# Exploring a minibinder's interface with a thioesterase

The starting design is a 63-residue minibinder with two helices joined by a loop. It has no reliably predicted position on its target, a thioesterase from Ignisphaera aggregans.

Target sequence: MVREDIPVALPSGIVCEDVYEVREEHVAKGVGTGVVEVLATPCMIMFMEVTAFKCIERFLPEGFTAVGTGVNVRHRNPAPQGTRVRVRAELLEQRGRVLIFRVVALLGDIVIGDGTHDKYIIEKNRFEEKALKILENVKSY

Starting binder sequence: NESDAEELERELEPLLFIFFIYERIWIRLDEEGADSEAINKVADLLIEVKQRIQRVLERIAAQ

Computed backbone of the complex, before any changes:
């Protein structure tokens, strides 16, 4: 648990929305199906995570960030390529460094997916020095 | 306690770094319109890394 105290308590009830176009790179490609390609679950989750981060980013003190640590979502309906998915993230609760969000992805009035997402607040500066080392090691594969 | 915090940081720290790097890679790939196989593979890897982070955090909370 590195530290239980952090320098900030985020406001309760923060809600943010963003819109994502489902592009060719976001779809799950079927093998020779000829059917309309639809948003892949991992990308739907990434849209939710990015939206949730943007929601709280400006409340974090300098030198801090947040990483995703929990995802409990259900992918309910397809979102075809070319559509625009609206993603809503609501900060439900902060338990020390743990942030708990409600997340929803919508196409019009159709729920594409929904659930909860957790984030953990970390000190960014320690990661920046080590991140360069990790990236160089990955490249030498 | 100092020794508990240090052990905790050692277990979490590499996972948090991996997540931080691959999340930034995913965001960049998305902005550049990269191939769907690459984007989805990175997103899948991030799901696995998040699960590992969550398991470490759960073990910590159980103490």
């Amino acid at each position: 648990m590195v530290r239980e105290d952090i320098p900030v308590a985020l406001p309760s009830g923060i809600v943010c929305e963003d819109v994502y176009e489902v592009r060719e790179e976001h779809v799950a490609k079927g093998v020779g199906t000829g059917v309309v390609e639809v948003l892949a679950t991992p990308c739907m989750i990434m849209f939710m995570e990015v939206t949730a981060f943007k929601c709280i980013e400006r409340f974090l003190p300098e030198g801090f960030t947040a990483v995703g640590t929990g995802v409990n979502v259900r992918h309910r309906n397809p979102a075809p390529q070319g559509t625009r998915v609206r993603v809503r993230a609501e900060l439900l609760e902060q338990r020390g460094r743990v942030l708990i969000f409600r997340v929803v992805a919508l196409l019009g009035d159709i729920v594409i997916g929904d659930g909860t997402h957790d984030k953990y607040i970390i000190e960014k500066n320690r990661f920046e020095e080590k991140a360069l080392k990790i990236l160089e090691n990955v490249k030498s594969y | 306690n100092e020794s508990d915090a240090e052990e905790l940081e050692r277990e979490l720290e590499p996972l948090l770094f991996i997540f931080f790097i691959y999340e930034r890679i995913w965001i960049r790939l998305d902005e550049e319109g990269a191939d769907s196989e690459a984007i989805n593979k990175v997103a899948d890897l991030l799901i696995e890394v998040k699960q590992r982070i969550q398991r470490v955090l759960e073990r910590i909370a159980a103490q």

All structures here are computer models, and all binding effects are predicted from them rather than measured. Each design is compared with the parent sequence, meaning the best one so far.

## 1. Asn40→His

Asn40→His, in the second helix, versus the parent sequence: a large advantage in predicted binding to the variant. The binder now takes a defined position, with His40 hydrogen-bonding to the target backbone at Glu25 and Val27 and resting against the target's Cys43. The imidazole ring, which can both donate and accept hydrogen bonds, probably supplies an anchor that the shorter asparagine cannot. His40 is carried forward.

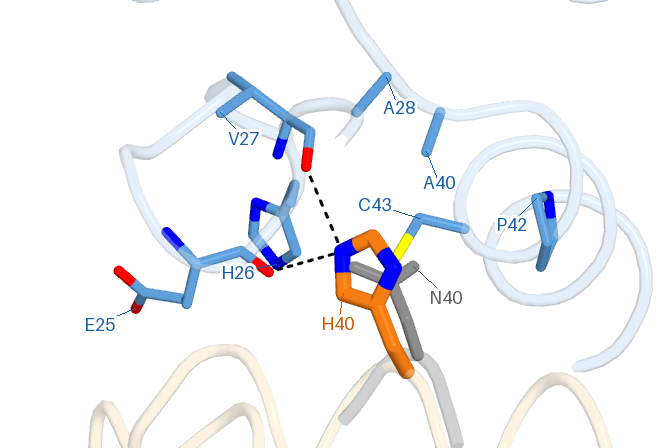
Asn40→His near target Glu25, Val27 and Cys43, with the old side chain gray, the new one orange and target residues blue. Each close-up shows one of several predicted models, with close polar atoms joined by dashes; some don't hold up in repeat predictions, and the text doesn't count them.

## 2. Glu9→Leu, Ile39→Thr and Leu57→Ile

According to the prediction, Glu9→Leu, Ile39→Thr and Leu57→Ile severely compromise binding. In the parent, Glu9 on the first helix touches target Val2, while on the second, Ile39 meets target Glu25 and Leu57 meets target Thr69 and Tyr120. The variant cannot be placed reliably, so the damage cannot be traced to one replacement. The parent stays.

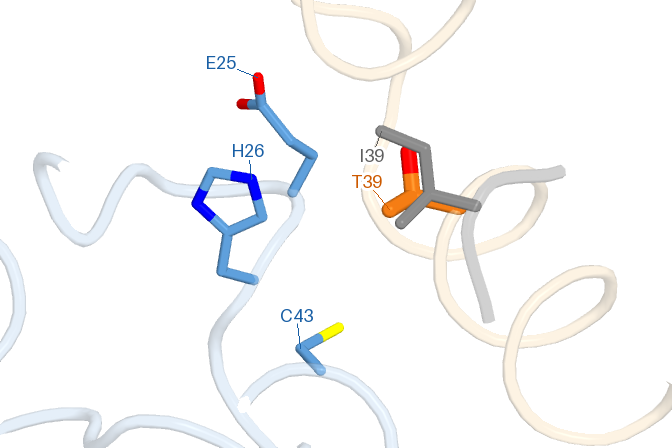
Ile39→Thr beside target Glu25, His26 and Cys43.

## 3. Arg24→Tyr

Modeling suggests that Arg24→Tyr, in the first helix, greatly loosens binding. Arg24 lies against target Phe53 and forms a salt bridge with target Glu57. Tyrosine could offer packing but has no positive charge, which may explain why the variant finds no settled position. Arg24 is retained.

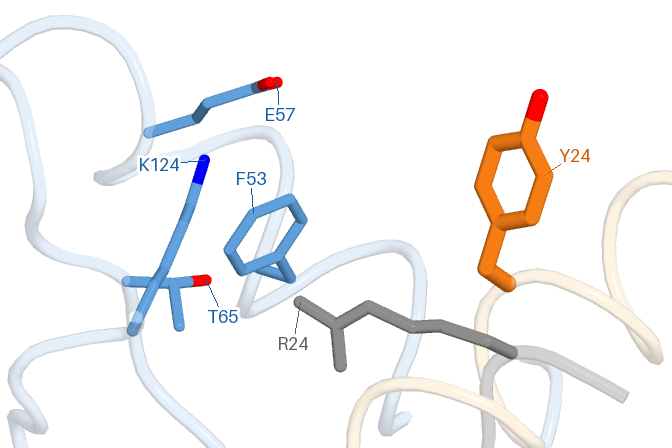
Arg24→Tyr beside target Phe53 and Glu57.

## 4. Asp35→Lys, Ser36→Tyr and Asp44→Trp

The complex bearing Asp35→Lys, Ser36→Tyr and Asp44→Trp is expected to be far looser than the parent's. Originally, loop residue Asp35 grazes target Glu25, Ser36 in the second helix packs against that same glutamate, and Asp44 brushes target Pro42. A charge reversal and added bulk may disturb this edge, though the variant's placement is too uncertain to tell. None is kept.

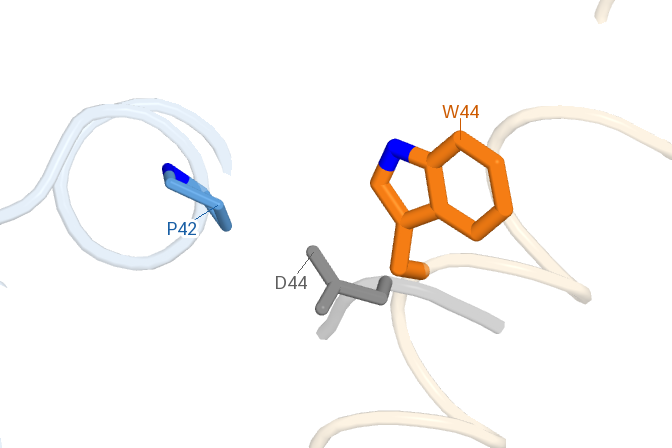
Asp44→Trp near target Pro42, with the variant superimposed on the parent's pose.

## 5. Arg24→Pro

The Arg24→Pro variant is predicted to associate much less readily than the parent sequence. Proline makes no lasting target contact, so the bridge to target Glu57 disappears, and binder Glu23 and Ile27 also leave target Phe53. New packing elsewhere does not compensate. Proline may distort the helix, but the similar outcome with tyrosine suggests that losing arginine is itself costly. The parent stands.

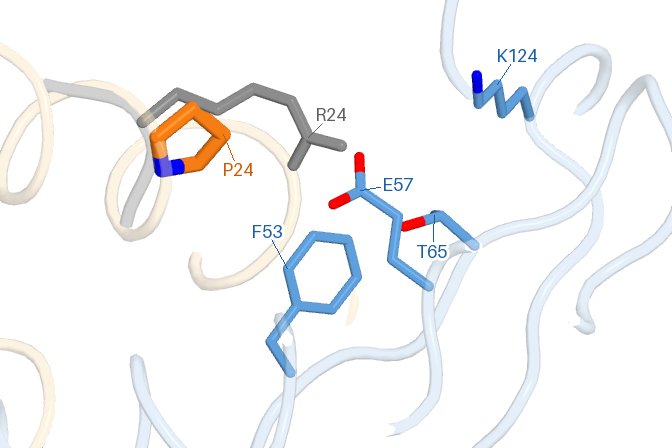
Arg24→Pro with target Phe53, Glu57 and Thr65.

## 6. Phe20→Met and Ile53→Leu

Phe20→Met with Ile53→Leu, versus the parent sequence: a large predicted advantage to the parent, which stays. On the first helix, Phe20 nestles among target Thr65, Lys124, Phe127 and Glu128; on the second, Ile53 touches target Thr69. The variant has no dependable binding mode. Flexible methionine may substitute poorly for a flat ring, although the leucine could also contribute.

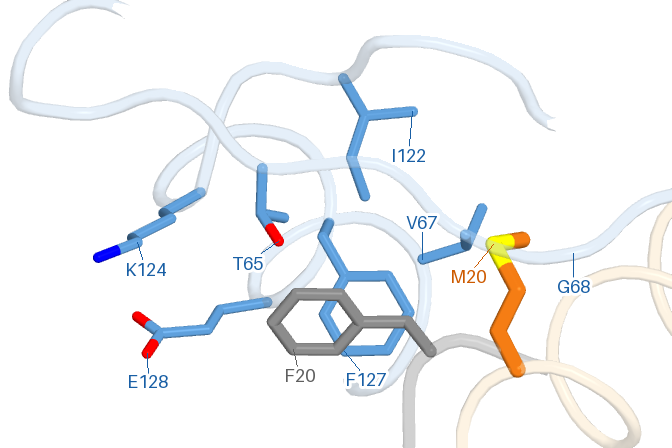
Phe20→Met among target Thr65, Lys124, Phe127 and Glu128.

## 7. Glu37→Tyr and Ala43→Thr

In the calculation, Glu37→Tyr and Ala43→Thr, both in the second helix, appear to weaken binding sharply. Glu37 only skims target Lys29, whereas Ala43 sits directly against target Pro42. Branched threonine might crowd a spot suited to a methyl group, but there is no trustworthy model of the variant complex to confirm this. Both replacements are dropped.

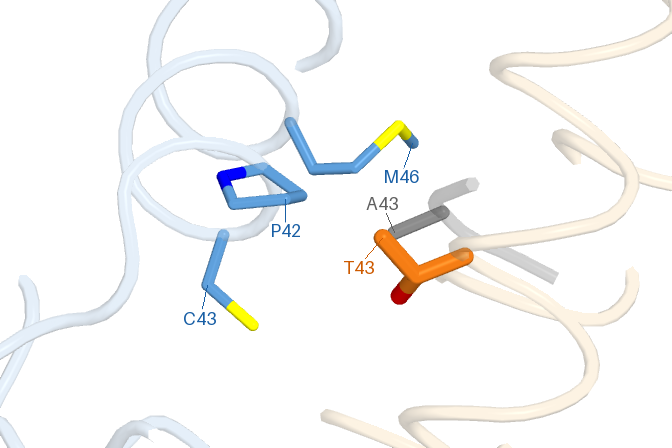
Ala43→Thr facing target Pro42, Cys43 and Met46.

## 8. Ile39→Leu, Ala43→Glu and Asp44→Ser

Modeling suggests that Ile39→Leu, Ala43→Glu and Asp44→Ser loosen binding drastically. This stretch of the parent's second helix lies along target Glu25 and Pro42; the variant loses its defined placement. As in design 7, something larger replaces Ala43, hinting at limited room, though neither design isolates that position. The parent is unchanged.

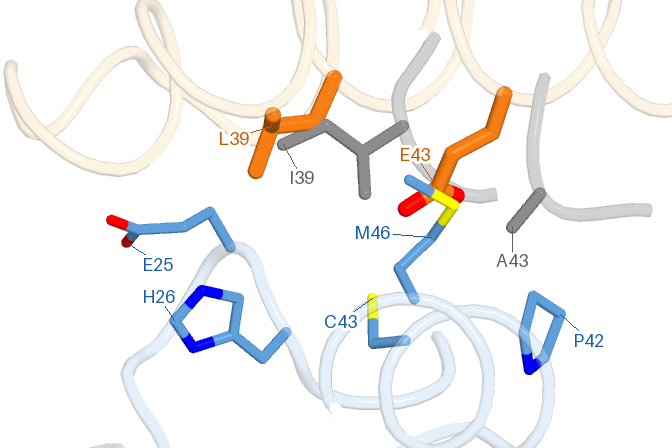
Ile39→Leu and Ala43→Glu near target Glu25, Pro42 and Met46.

## 9. Glu23→Tyr and Ala34→Lys

With Glu23→Tyr in the first helix and Ala34→Lys in the loop, the complex is predicted to be much looser. Glu23 rests on target Phe53 and pairs with target Lys119, despite the like charge of target Glu49 nearby. Ala34 hardly reaches target Glu25. Losing the salt bridge or accommodating a ring could be responsible, but the variant's position is unresolved. Neither is adopted.

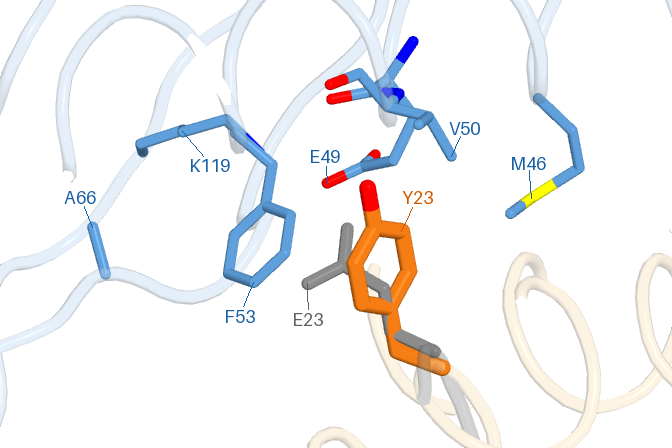
Glu23→Tyr, overlaid on the parent's pose, near target Glu49, Phe53 and Lys119.

## 10. Phe17→Gly

The Phe17→Gly variant is expected to associate far less readily than the parent sequence. The first-helix ring covers target Phe127, Lys130 and Ile134, whereas glycine scarcely reaches that surface. Binder Arg24 also loses its hold on target Phe53 and Glu57. In this particular parent, removing the ring seems to unsettle contacts farther along the helix. Phe17 stays.

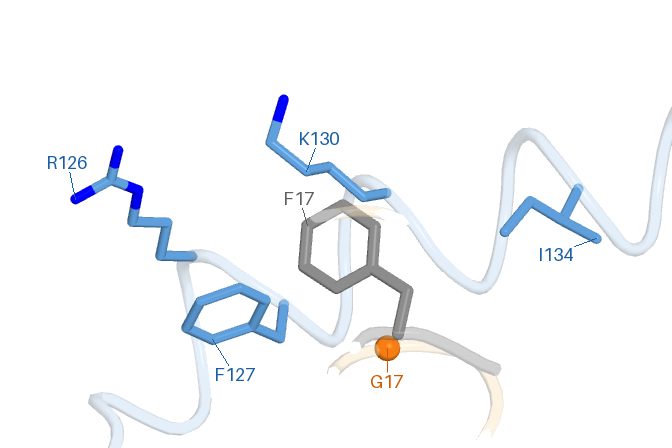
Phe17→Gly opposite target Phe127, Lys130 and Ile134.

## 11. Leu46→Ile and Ile53→Ser

Leu46→Ile with Ile53→Ser, both in the second helix, versus the parent sequence: predicted binding favors the variant. Ile46 keeps leucine's contact with target Met46, while Ser53 trades packing against target Thr69 for a hydrogen bond to its backbone. Binder Phe20 gains target Ile122, although binder Glu23 gives up target Phe53 and Lys119. A small polar residue may suit the target's strand, but the credit cannot be divided. Both replacements join the parent sequence.

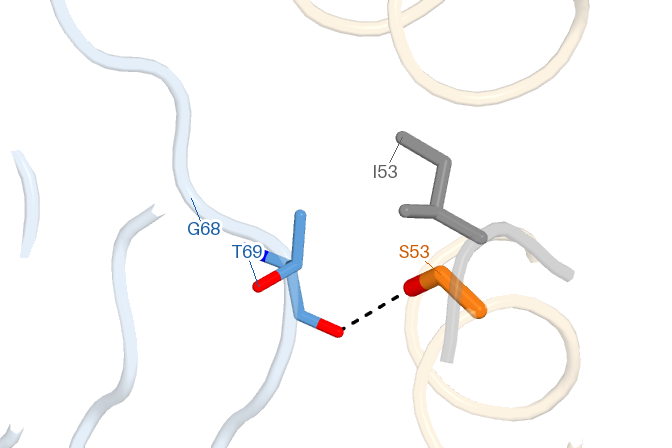
Ile53→Ser next to target Gly68 and Thr69.

## 12. Trp26→Ile

According to the prediction, Trp26→Ile badly compromises binding. From the first helix, Trp26 spreads over the target's hydrophobic Met46, Phe47 and Val50. Isoleucine is also hydrophobic but probably too small to span this patch, and the variant has no convincing placement. Trp26 is retained.

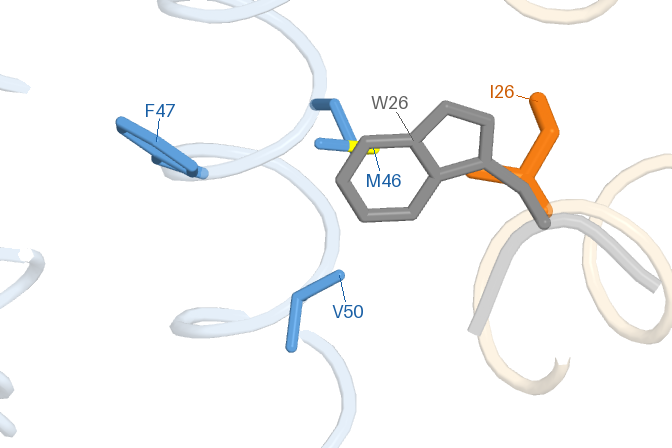
Trp26→Ile against target Met46, Phe47 and Val50.

## 13. Glu13→Asp and Glu23→Phe

Modeling suggests that Glu13→Asp and Glu23→Phe, both in the first helix, greatly loosen binding. In the parent, Glu13 pairs with target Arg126, and Glu23 touches target Val67 and hydrogen-bonds to the target backbone at Gly68. The variant cannot be positioned with confidence. Together with design 9, this casts suspicion on aromatic rings at position 23, without proving the case. The parent stays.

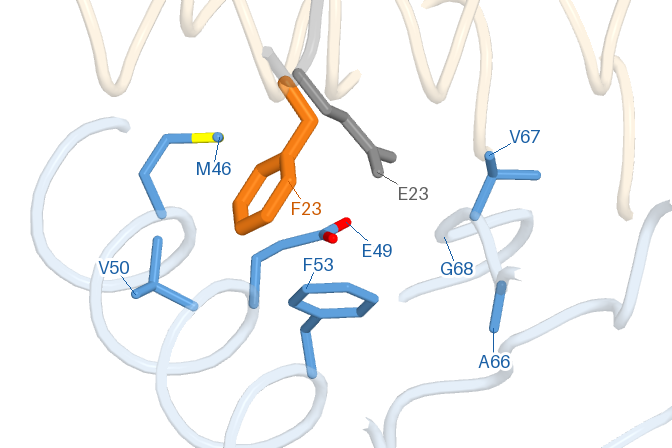
Glu23→Phe, overlaid on the parent's pose, near target Glu49, Val67 and Gly68.

## 14. Asp30→Tyr, Ile39→Thr and Ile47→Leu

The complex bearing Asp30→Tyr, Ile39→Thr and Ile47→Leu is computed to be far looser than the parent's. Tyr30, late in the first helix, lies against target Tyr20, Arg23, His26 and Phe47, but forfeits aspartate's salt bridge to target Arg23 and hydrogen bond to target His26. Thr39 and Leu47 keep their predecessors' partners, while binder His40 loses its packing on target His26. The new packing may not repay these losses. None is kept.

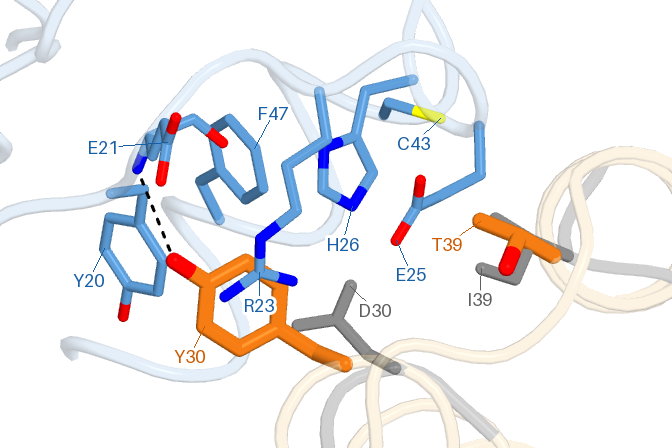
Asp30→Tyr and Ile39→Thr with target Arg23, Glu25, His26 and Phe47.

## 15. Glu13→Asp, Phe19→His and Lys50→Asp

The variant with Glu13→Asp, Phe19→His and Lys50→Asp is predicted to associate more readily than the parent sequence. Asp13 preserves the bridge to target Arg126. His19, on the first helix, still lies against target Val67 and Gly68 and adds hydrogen bonds to target Glu49 and the Gly68 backbone.

On the second helix, Asp50 replaces lysine's salt bridge to target Glu49 with a like-charge encounter, but hydrogen-bonds to the target backbone at Thr69 and Gly70 instead of Gly68. A better polar match to this strand may outweigh the repulsion, though no replacement is tested alone. All three are carried forward.

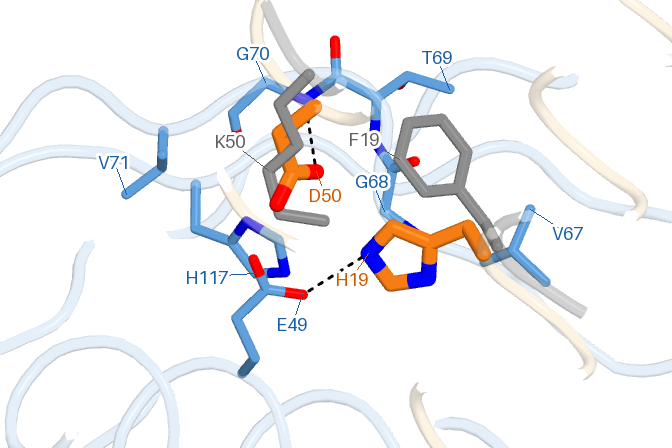
Lys50→Asp and Phe19→His around target Glu49, Gly68, Thr69 and Gly70.

## 16. Phe17→Gly and Glu32→Gln

Phe17→Gly with Glu32→Gln, versus the parent sequence: roughly a tie in predicted binding. Glycine gives up packing on target Phe127 and Lys130, merely brushing the former, and position 32 has no steady partner either way. Unlike in design 10, binder Arg24 keeps its contacts. Perhaps this interface depends less on the ring, although an effect of Gln32 cannot be excluded. The parent stands.

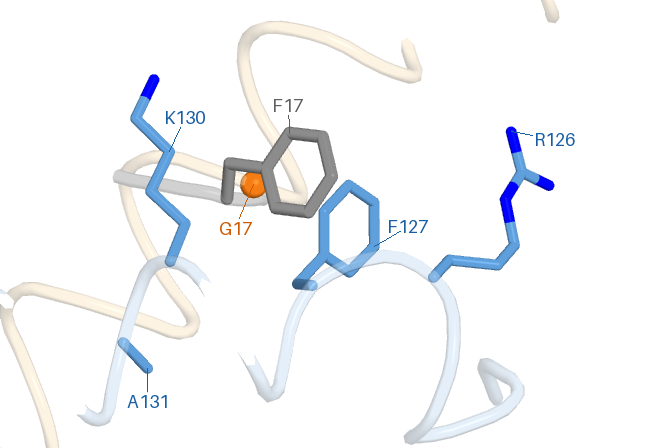
Phe17→Gly beside target Phe127, Lys130 and Ala131.

## 17. Tyr22→Leu, Asp30→Asn and Asp35→Ser

In the calculation, Tyr22→Leu, Asp30→Asn and Asp35→Ser appear about neutral. Position 22 makes no lasting contact, and loop position 35 still only grazes target Glu25. Asn30 keeps the hydrogen bond to target His26, adds bonding to target Arg23 and removes a like charge near target Glu25. The contacts do not explain why this brings no gain. The parent is retained.

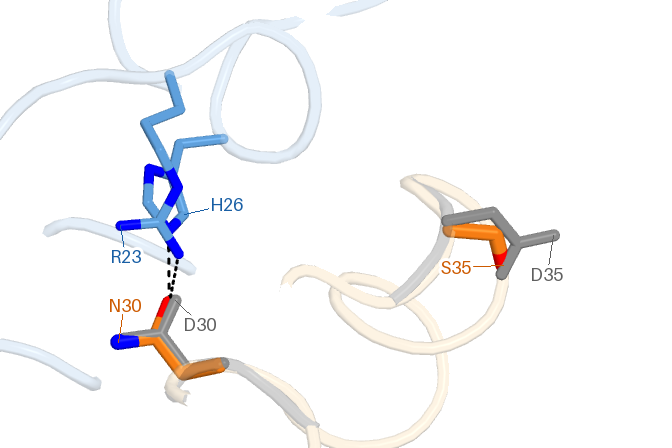
Asp30→Asn and Asp35→Ser with target Arg23 and His26.

## 18. Leu12→Arg, Phe17→Leu and Ser53→Leu

The modeled complex suggests that Leu12→Arg, Phe17→Leu and Ser53→Leu loosen binding. Arg12, in the first helix, exchanges packing on target Tyr120 for a hydrogen bond and brings positive charge near target Lys130. Leu17 and Leu53 still touch target Phe127 and Thr69, respectively. However, binder Asp13 loses its bridge to target Arg126, and binder Asp50 its bond to the target's Thr69 backbone. Repulsion and lost polar contacts may both contribute. None is adopted.

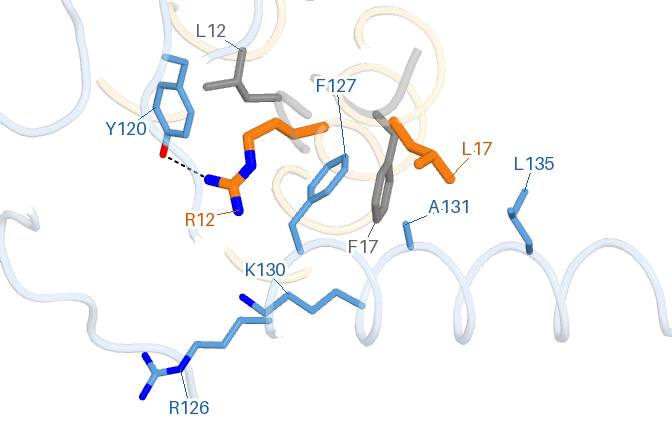
Phe17→Leu and Leu12→Arg near target Tyr120, Phe127 and Lys130.

## What the predictions favor

Design 15 is the best overall, with a confidently modeled interface and far better predicted binding than the start. It carries Glu13→Asp, Phe19→His, Asn40→His, Leu46→Ile, Lys50→Asp and Ile53→Ser.

Final binder sequence: NESDAEELERELDPLLFIHFIYERIWIRLDEEGADSEAIHKVADLIIEVDQRSQRVLERIAAQ

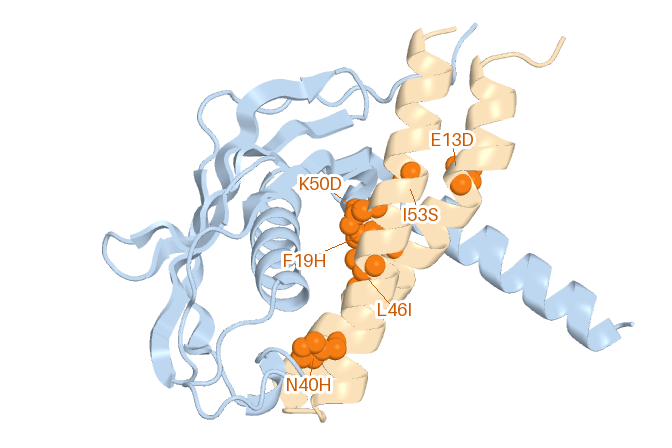
The whole final complex, with the target pale blue, the binder pale orange and side chains that differ from the start as orange spheres.

Single replacements give the clearest guidance. The predictions favor histidine at binder position 40 to engage the target backbone around Val27, arginine at 24 to reach target Phe53 and Glu57, and tryptophan at 26 to cover target Met46, Phe47 and Val50.

Combined replacements more tentatively favor an aromatic ring at binder position 20, a small residue at 43, and an acid at 13 facing target Arg126. They also favor polar side chains at 19, 50 and 53, along the target strand from Val67 to Val71. The value of binder Phe17 appears to depend on the surrounding sequence.

The predictions argue against replacing the binder's Arg24 with tyrosine or proline, or shrinking its Trp26. With less certainty, they discourage aromatic rings at binder positions 23 and 30, bulk at 43, and positive charge at 12.